# Edits to a minibinder against a β-xylosidase-associated concanavalin A-like domain

The target was a *Streptomyces himalayensis* protein annotated as containing a β-xylosidase C-terminal concanavalin A-like domain, and the binder was an 85-residue miniprotein. All structures and binding outcomes below came from computational prediction, not from measurement.

Target sequence: MARRVTAARCSFEATMEYRPRTYQHLAGITAYYNTRNWYYLYVTADDHGQAVLRAASCDQGVLSVDEAGQEPLGAITRLRLGLDIDGADLRFRYDLGRGWRPFGPPLDATVLSDEHAEHIEDGRIRSLGFTGAFVGQWAWDLTGGSHHADFDEAKYHTLP

Starting binder: GRLTLTLLEFEGDDDDDFLQILLMLAATMMANYAVKKGLPFPVPEGFKGAEVKIEKLKDTEDELEFEVTVKYNNNTMKFLATYER

Modelled complex:
Amino acid sequence: MARRVTAARCSFEATMEYRPRTYQHLAGITAYYNTRNWYYLYVTADDHGQAVLRAASCDQGVLSVDEAGQEPLGAITRLRLGLDIDGADLRFRYDLGRGWRPFGPPLDATVLSDEHAEHIEDGRIRSLGFTGAFVGQWAWDLTGGSHHADFDEAKYHTLP
Amino acid sequence: GRLTLTLLEFEGDDDDDFLQILLMLAATMMANYAVKKGLPFPVPEGFKGAEVKIEKLKDTEDELEFEVTVKYNNNTMKFLATYER
């Protein structure tokens, strides 16, 4: 599922059931403009086969993965994932059954802006905010198989 | 530490966003393996037909650098991978 970002203040969340078996299984939520500009909060397995929650980013083709900030999930296979966009800030959050917790530091939402993501310096194209940006769900299986995540309770809100 | 991959070159089908992101994720996984376990590394199972090259460029007290090239399904991507210790 994907939703176009329609306001400078919005949120997206979903409940996910997922059991990664290897580091080649990834599933979670994304804020996405194009292949070179996105944020991703996802569950994967570490080198020992244990589920972890991790974030990755792509900023004009510069990919970054933050393992230092990852959260072990233990036996948990069902969690809520969320993100909030408030102007220039993007914040991930998660809920393992005991309430929402922030995940990681605030991120730069302008990575998903029209000016930033399109590399446009020409004054003929004016920034209209996040007109090409989407929020939604991503699942990837690099084993060549079809390892699935189940999502439900997806919610998108705009805020005044 | 922090692992960063910078896309240096892309040759292939610009319309296949899924494949492009898949290759970026695969390259990140291979670079991460090289940082943690050294070379050689396994190519992800879904890419057994891929041509993959990882070459260490720099290994200092503060950082590692690799050049990663992946060729798969008529797409070629080259990255500079940097790991800050």

The site combined an exposed target strand, Val62 to Val65, with a hydrophobic surface including Trp138, Trp140 and Leu142, bordered by the polar Thr35 and the acidic Asp47 and Glu67. The binder's first strand paired with the target strand, its first helix lay across the hydrophobic surface, and a following loop reached the target's Gln24 and Thr143. Each mutant was made from, and compared with, the leading design at that point, called the parent.

## R2M

R2M left predicted binding essentially unchanged, and the parent was retained. Arg2, at the start of the binder's first strand, had hydrogen-bonded to the target's Ser64, whereas methionine only grazed Ser64 and Val65. That hydrogen bond therefore appeared dispensable.

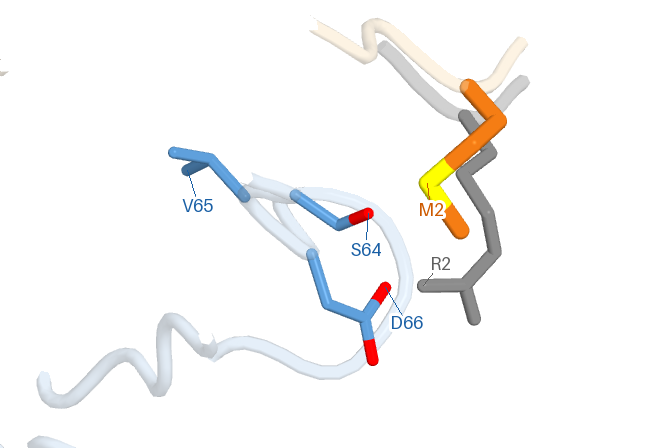
R2M beside the target's Ser64, Val65 and Asp66, with the old side chain gray, the new one orange and target residues blue. Each close-up shows one of several predicted models, with close polar atoms joined by dashes; a bond that most other predictions lack is treated as absent in the text.

## K36Y

Predicted affinity fell with K36Y, which was discarded. Lys36, in the binder's helix, had formed salt bridges with the target's Asp47 and Glu67. Tyrosine rested against both and hydrogen-bonded to Glu67, but its neutral ring probably compensated poorly for the lost charge. The binder's Asp17 and Gln20 also lost hydrogen bonds to the target.

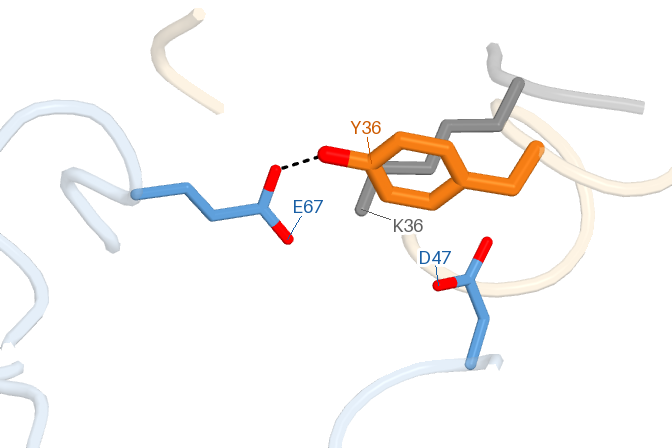
K36Y with the target's Asp47 and Glu67.

## F18Y

F18Y greatly improved predicted binding, and the mutant became the parent. Both rings, early in the binder's helix, lay against the target's Trp140, and the added hydroxyl made no evident hydrogen bond to the target. Elsewhere, the binder's Leu25 gained packing with Trp38 and Leu142, and its Leu5 with Leu63, while some peripheral contacts lapsed. Better seating of the hydrophobic face may have contributed, but the ring's own contacts did not explain the gain.

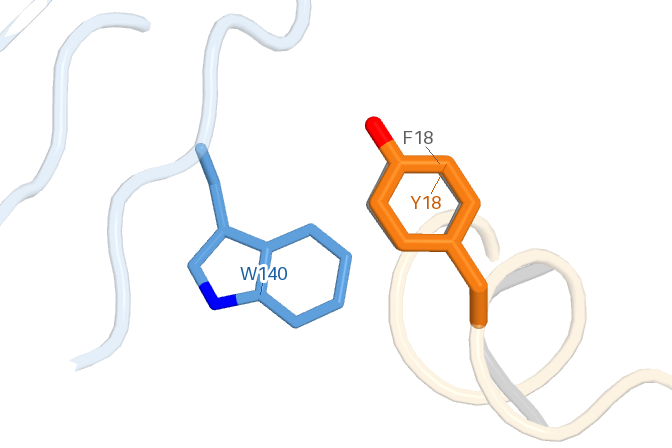
F18Y with the target's Trp140.

## M24Q/N32H/K36G/F79E

This mutant underperformed badly in silico and was dropped. In the binder's helix, Gln24 kept methionine's contact with the target's Leu63 but not with Thr35. His32 traded a hydrogen bond to Glu67 for contact with Arg54 and Val65, and Gly36 gave up the salt bridge to Glu67. In the binder's fourth strand, Glu79 lost phenylalanine's contact with Leu63. Polar replacements around that leucine and weaker pairing with Glu67 were both plausible causes.

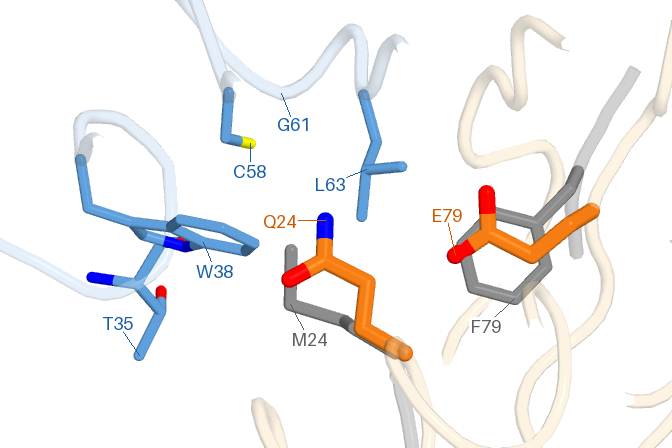
M24Q and F79E near the target's Thr35, Trp38 and Leu63.

## R2E/Q20N/M24I/G46E

Predicted affinity fell sharply with these edits, and the parent stood. The binder shifted on the target. Its Glu2 no longer engaged Ser64, and the shorter Asn20 in the helix lost glutamine's hydrogen bond to Thr35, although Ile24 still met Thr35 and Leu63. In the loop, Glu46 lost glycine's backbone hydrogen bond to the target's Thr143. No single edit could be held responsible.

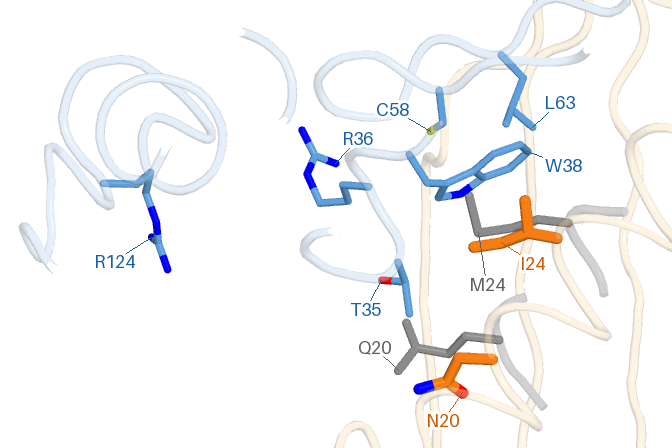
M24I and Q20N near the target's Thr35, Arg36 and Leu63.

## R2K/P42I/V43L/T60D

These edits were expected neither to help nor to hurt, and none was kept. The binder's Lys2 gave up the hydrogen bond to the target's Ser64, as methionine had. Its loop position 42 and second-strand position 60 stayed out of lasting contact, while Leu43 merely brushed the target's Tyr23. The edits thus lay at or beyond the interface rim.

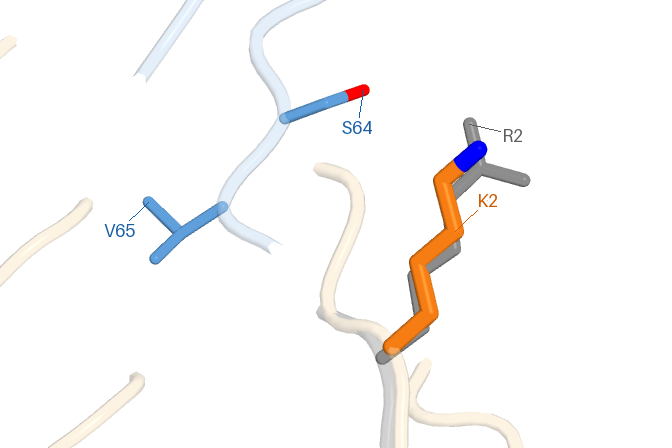
R2K with the target's Ser64 and Val65.

## D17E/A26S/Y33E/F47L

This mutant outperformed the parent in silico and replaced it. In the binder's helix, Glu17 kept aspartate's contact with the target's Thr35 but lost the hydrogen bond to Tyr32. Ser26, like alanine, only skimmed Leu142, and Glu33 preserved contact with Tyr23 despite bringing negative charge near Asp47. Leu47 in the binder's loop remained marginal.

The clearer gains involved unedited binder residues: Leu7 and Gln20 reached the target's Arg36, and the Gly46 backbone hydrogen-bonded to its Gln24. This suggested a small readjustment of the interface, attributable only to the edits as a group.

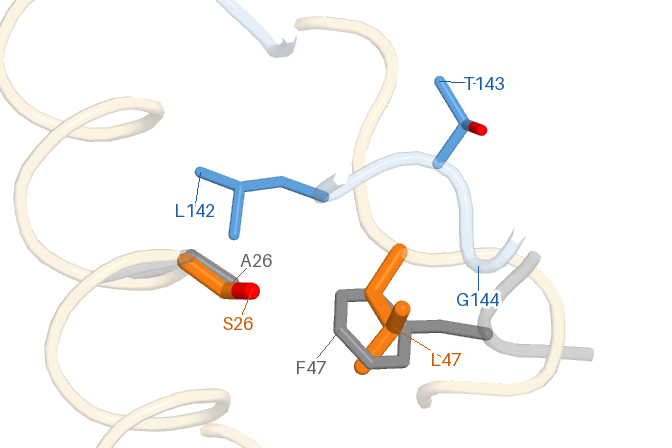
F47L and A26S beside the target's Leu142, Thr143 and Gly144.

## L5V/L7H/Q20M/E33T

Predicted binding was much reduced by this combination, which was set aside. In the binder's first strand, Val5 stayed paired with the target's Leu63, but His7 lost leucine's backbone hydrogen bond to Gly61 and its contact with Arg36. In the helix, Met20 could not reproduce glutamine's hydrogen bonds to Thr35 and Arg36, and Thr33 drew away from Tyr23. Loosening both strand and helix near Arg36 may have been costly.

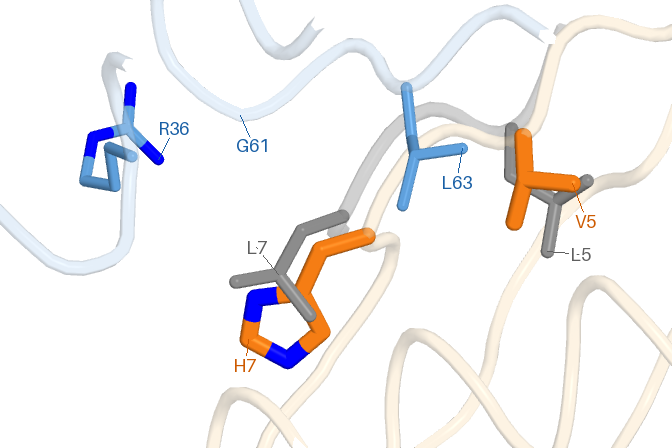
L5V and L7H with the target's Arg36, Gly61 and Leu63.

## R2Q/L7N/L25A/L47M

These edits were expected to hurt severely and were not adopted. The mutant could not be placed reliably on the target, so only the former contacts offered guidance. The binder's Arg2 had bonded to Ser64, Leu7 had met Gly61 and Arg36, and Leu47 had been peripheral. Its Leu25 had nestled among the target's Trp38, Trp140 and Leu142, where alanine would probably leave a cavity, although that edit was not tested alone.

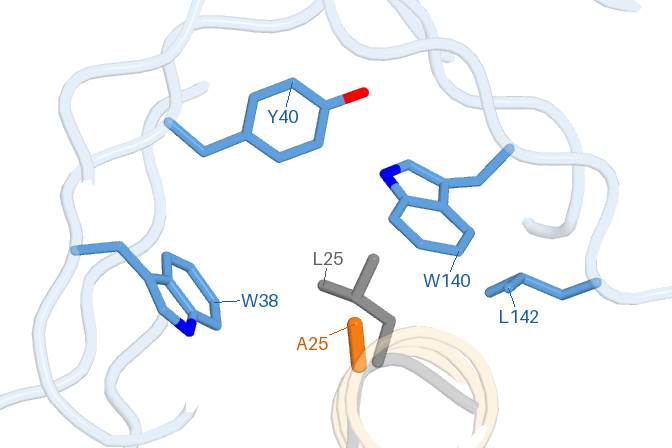
L25A, with the mutant overlaid on the parent's pose, among the target's Trp38, Tyr40, Trp140 and Leu142.

## L3M/F10L/E17N/Y18F

The mutant underperformed in silico, leaving the parent in place. In the binder's first strand, Met3 lost the backbone hydrogen bond to the target's Val65, while Leu10, like phenylalanine, scarcely reached Arg36. In the helix, Asn17 gained hydrogen bonds to Thr35 and contact with Asn34, and Phe18 still lay against Trp140. The decline was consistent with the earlier preference for Tyr18, though the other edits could also have contributed.

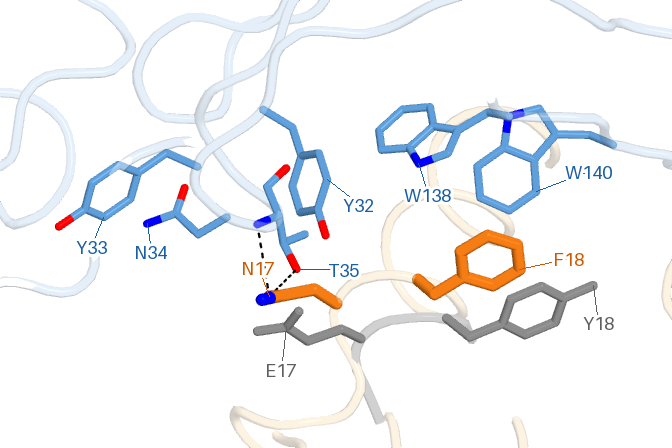
E17N and Y18F near the target's Asn34, Thr35 and Trp140.

## Q20L

Q20L reduced predicted binding and was not carried forward. The binder's helical Gln20 had hydrogen-bonded to the target's Thr35 and Arg36, whereas leucine made no lasting contact. Together with the asparagine and methionine mutants, this suggested that the position needed both a polar tip and enough reach.

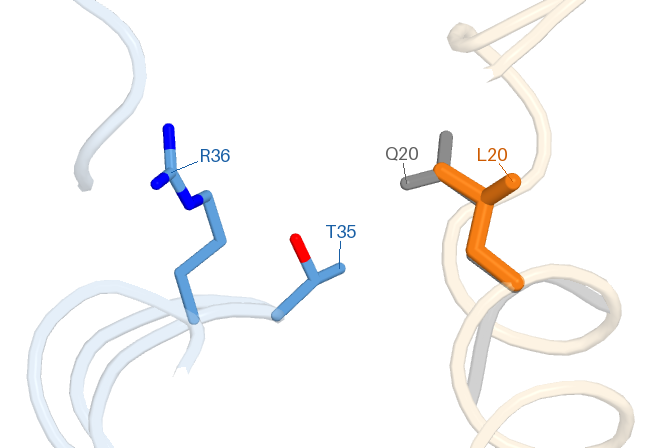
Q20L with the target's Thr35 and Arg36.

## N73K

With N73K, predicted affinity held steady, and the parent was kept. Neither side chain at this binder loop position engaged the target, so the added charge presumably had no partner there.

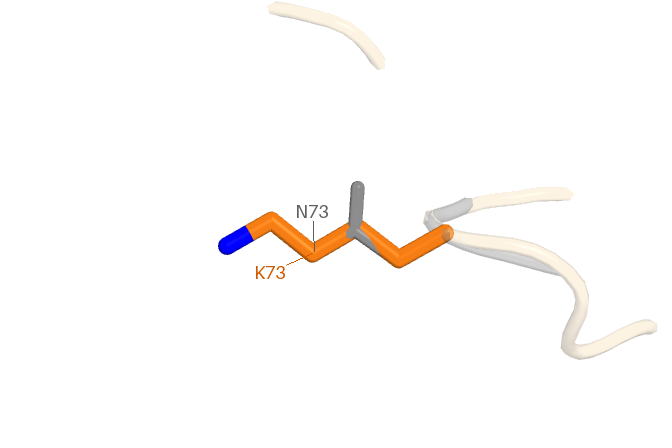
N73K, with no target residue near enough to be drawn.

## G46A

G46A was expected to hurt and was discarded. The binder's Gly46 had made a backbone hydrogen bond to the target's Gln24, while alanine only brushed Gln24, Leu142 and Thr143. Binder contacts with Arg36 lapsed too. Even a methyl group may have disturbed the loop's conformation or its close approach.

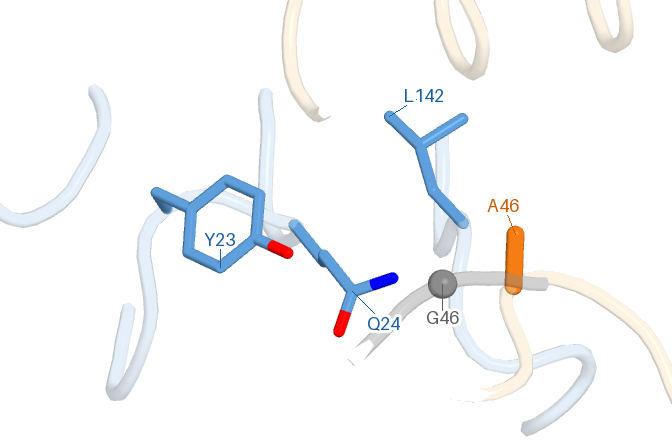
G46A with the target's Tyr23, Gln24 and Leu142.

## F10I

Predicted affinity dropped steeply with F10I, so the parent remained. Phe10, in the binder's first strand, had only grazed the target's Arg36, and isoleucine lost even that contact. The binder's Gln20 also lost its hydrogen bond to Arg36. These changes hardly accounted for so large a fall; the ring may have supported the binder's own fold.

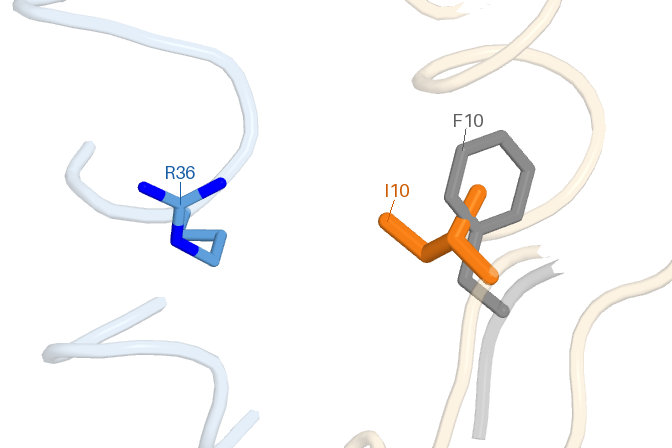
F10I with the target's Arg36.

## L3A/S26T/T28S/K36I

This set markedly reduced predicted binding and was rejected. The binder's Ala3 lost the strand hydrogen bond to the target's Val65, and Ile36 forfeited the salt bridges to Asp47 and Glu67. In the helix, Thr26 and Ser28 stayed as marginal as the residues they replaced. The edits at positions 3 and 36 were the likelier causes, though neither was isolated here.

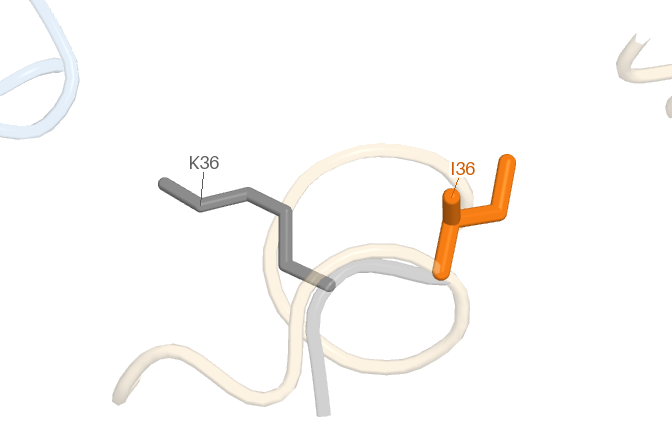
K36I, with the parent overlaid on the mutant's pose and no target residue near enough to be drawn.

## I21M/M29W/K36R/K48S

In silico, this mutant fell far below the parent, which was retained. In the binder's helix, Met21 kept isoleucine's contacts with the target's Thr35, Trp138 and Trp140 and added Trp38. The bulkier Trp29 still met Tyr23, Leu26, Tyr42 and Leu142 but lost Val65, and Arg36 formed a salt bridge with Asp47 but no longer Glu67. In the loop, Ser48 lost the backbone hydrogen bond to Thr143. Poorer fit and lost polar contacts may both have mattered.

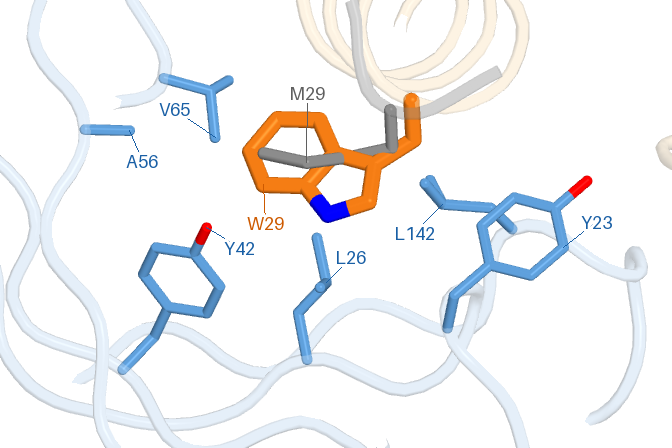
M29W among the target's Tyr23, Leu26, Tyr42, Val65 and Leu142.

## L22A

L22A lowered predicted affinity and was not kept. Alanine at this helical position still touched the target's Trp140, but presumably covered less of the ring than leucine had. The binder's Leu7 and Gln20 also disengaged from the target's Arg36.

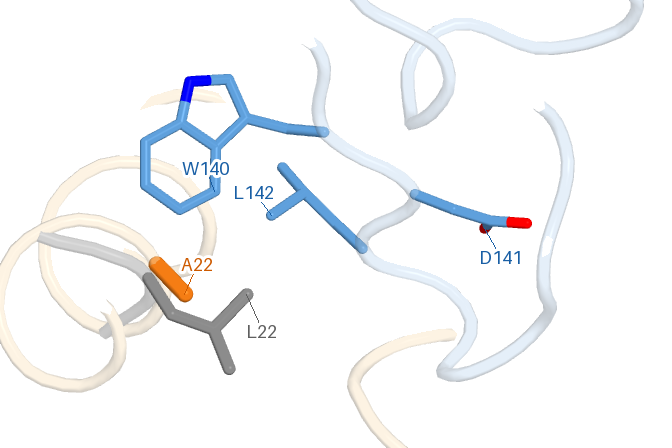
L22A with the target's Trp140, Asp141 and Leu142.

## G46I

G46I underperformed in silico, and the parent stayed. Isoleucine in the binder's loop contacted the target's Leu142 and Gly144 and made a backbone hydrogen bond to Leu142. However, the loop's backbone bonds to Gln24 and Tyr23 disappeared, as did the binder's Leu25 contact with Leu142. As with alanine and glutamate, adding a side chain seemed to disturb the loop's fit.

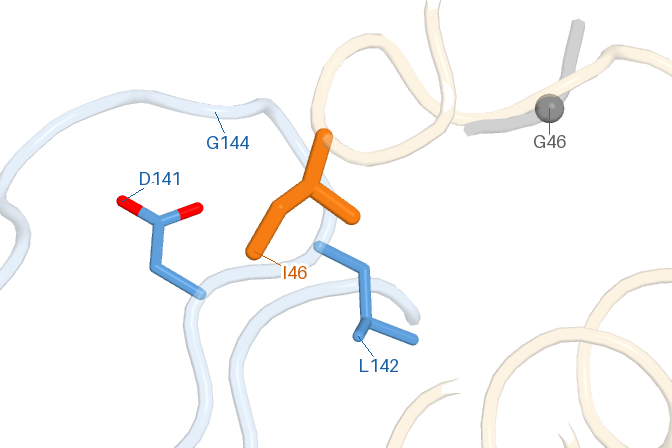
G46I, with the parent overlaid on the mutant's pose, beside the target's Asp141, Leu142 and Gly144.

## The resulting design

The best design overall carried F18Y together with D17E/A26S/Y33E/F47L. Its predicted binding was far better than that of the starting binder, and its interface was modelled with confidence.

Final binder: GRLTLTLLEFEGDDDDEYLQILLMLSATMMANEAVKKGLPFPVPEGLKGAEVKIEKLKDTEDELEFEVTVKYNNNTMKFLATYER

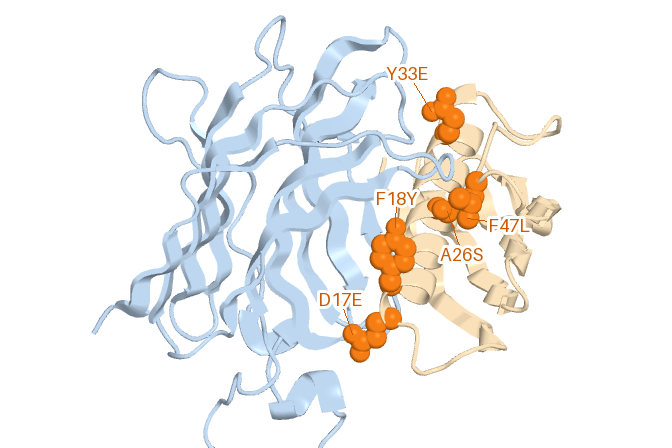
The final complex, with the target pale blue, the binder pale orange and side chains that differ from the start as orange spheres.

## What the predictions favored at this site

The predictions favored a binder strand whose Leu3, Leu5 and Leu7 paired through the backbone with the target's Val65, Leu63 and Gly61, alongside a helix with a hydrophobic face. On that face, Tyr18 was clearly preferred to phenylalanine, and Leu22 to alanine, against the target's Trp140. The binder's Ile21, Leu25 and Met29 covered the neighboring aromatic surface, and its Met24 and Phe79 met Leu63, although these were only ever edited in combination.

At the edges, the models favored a long, neutral hydrogen-bonding side chain, the binder's Gln20, toward the target's Thr35 and Arg36, and a positive one, Lys36, between Asp47 and Glu67. Glycine suited binder position 46, and Phe10 was worth keeping despite its slight contact. Binder positions 2, 42, 43, 60 and 73 tolerated at least some substitutions.

The changes to avoid, on these predictions, were trimming the hydrophobic face, breaking the strand pairing, making position 20 nonpolar, neutralizing position 36 and adding a side chain at position 46, even when the replacement offered new contacts of its own.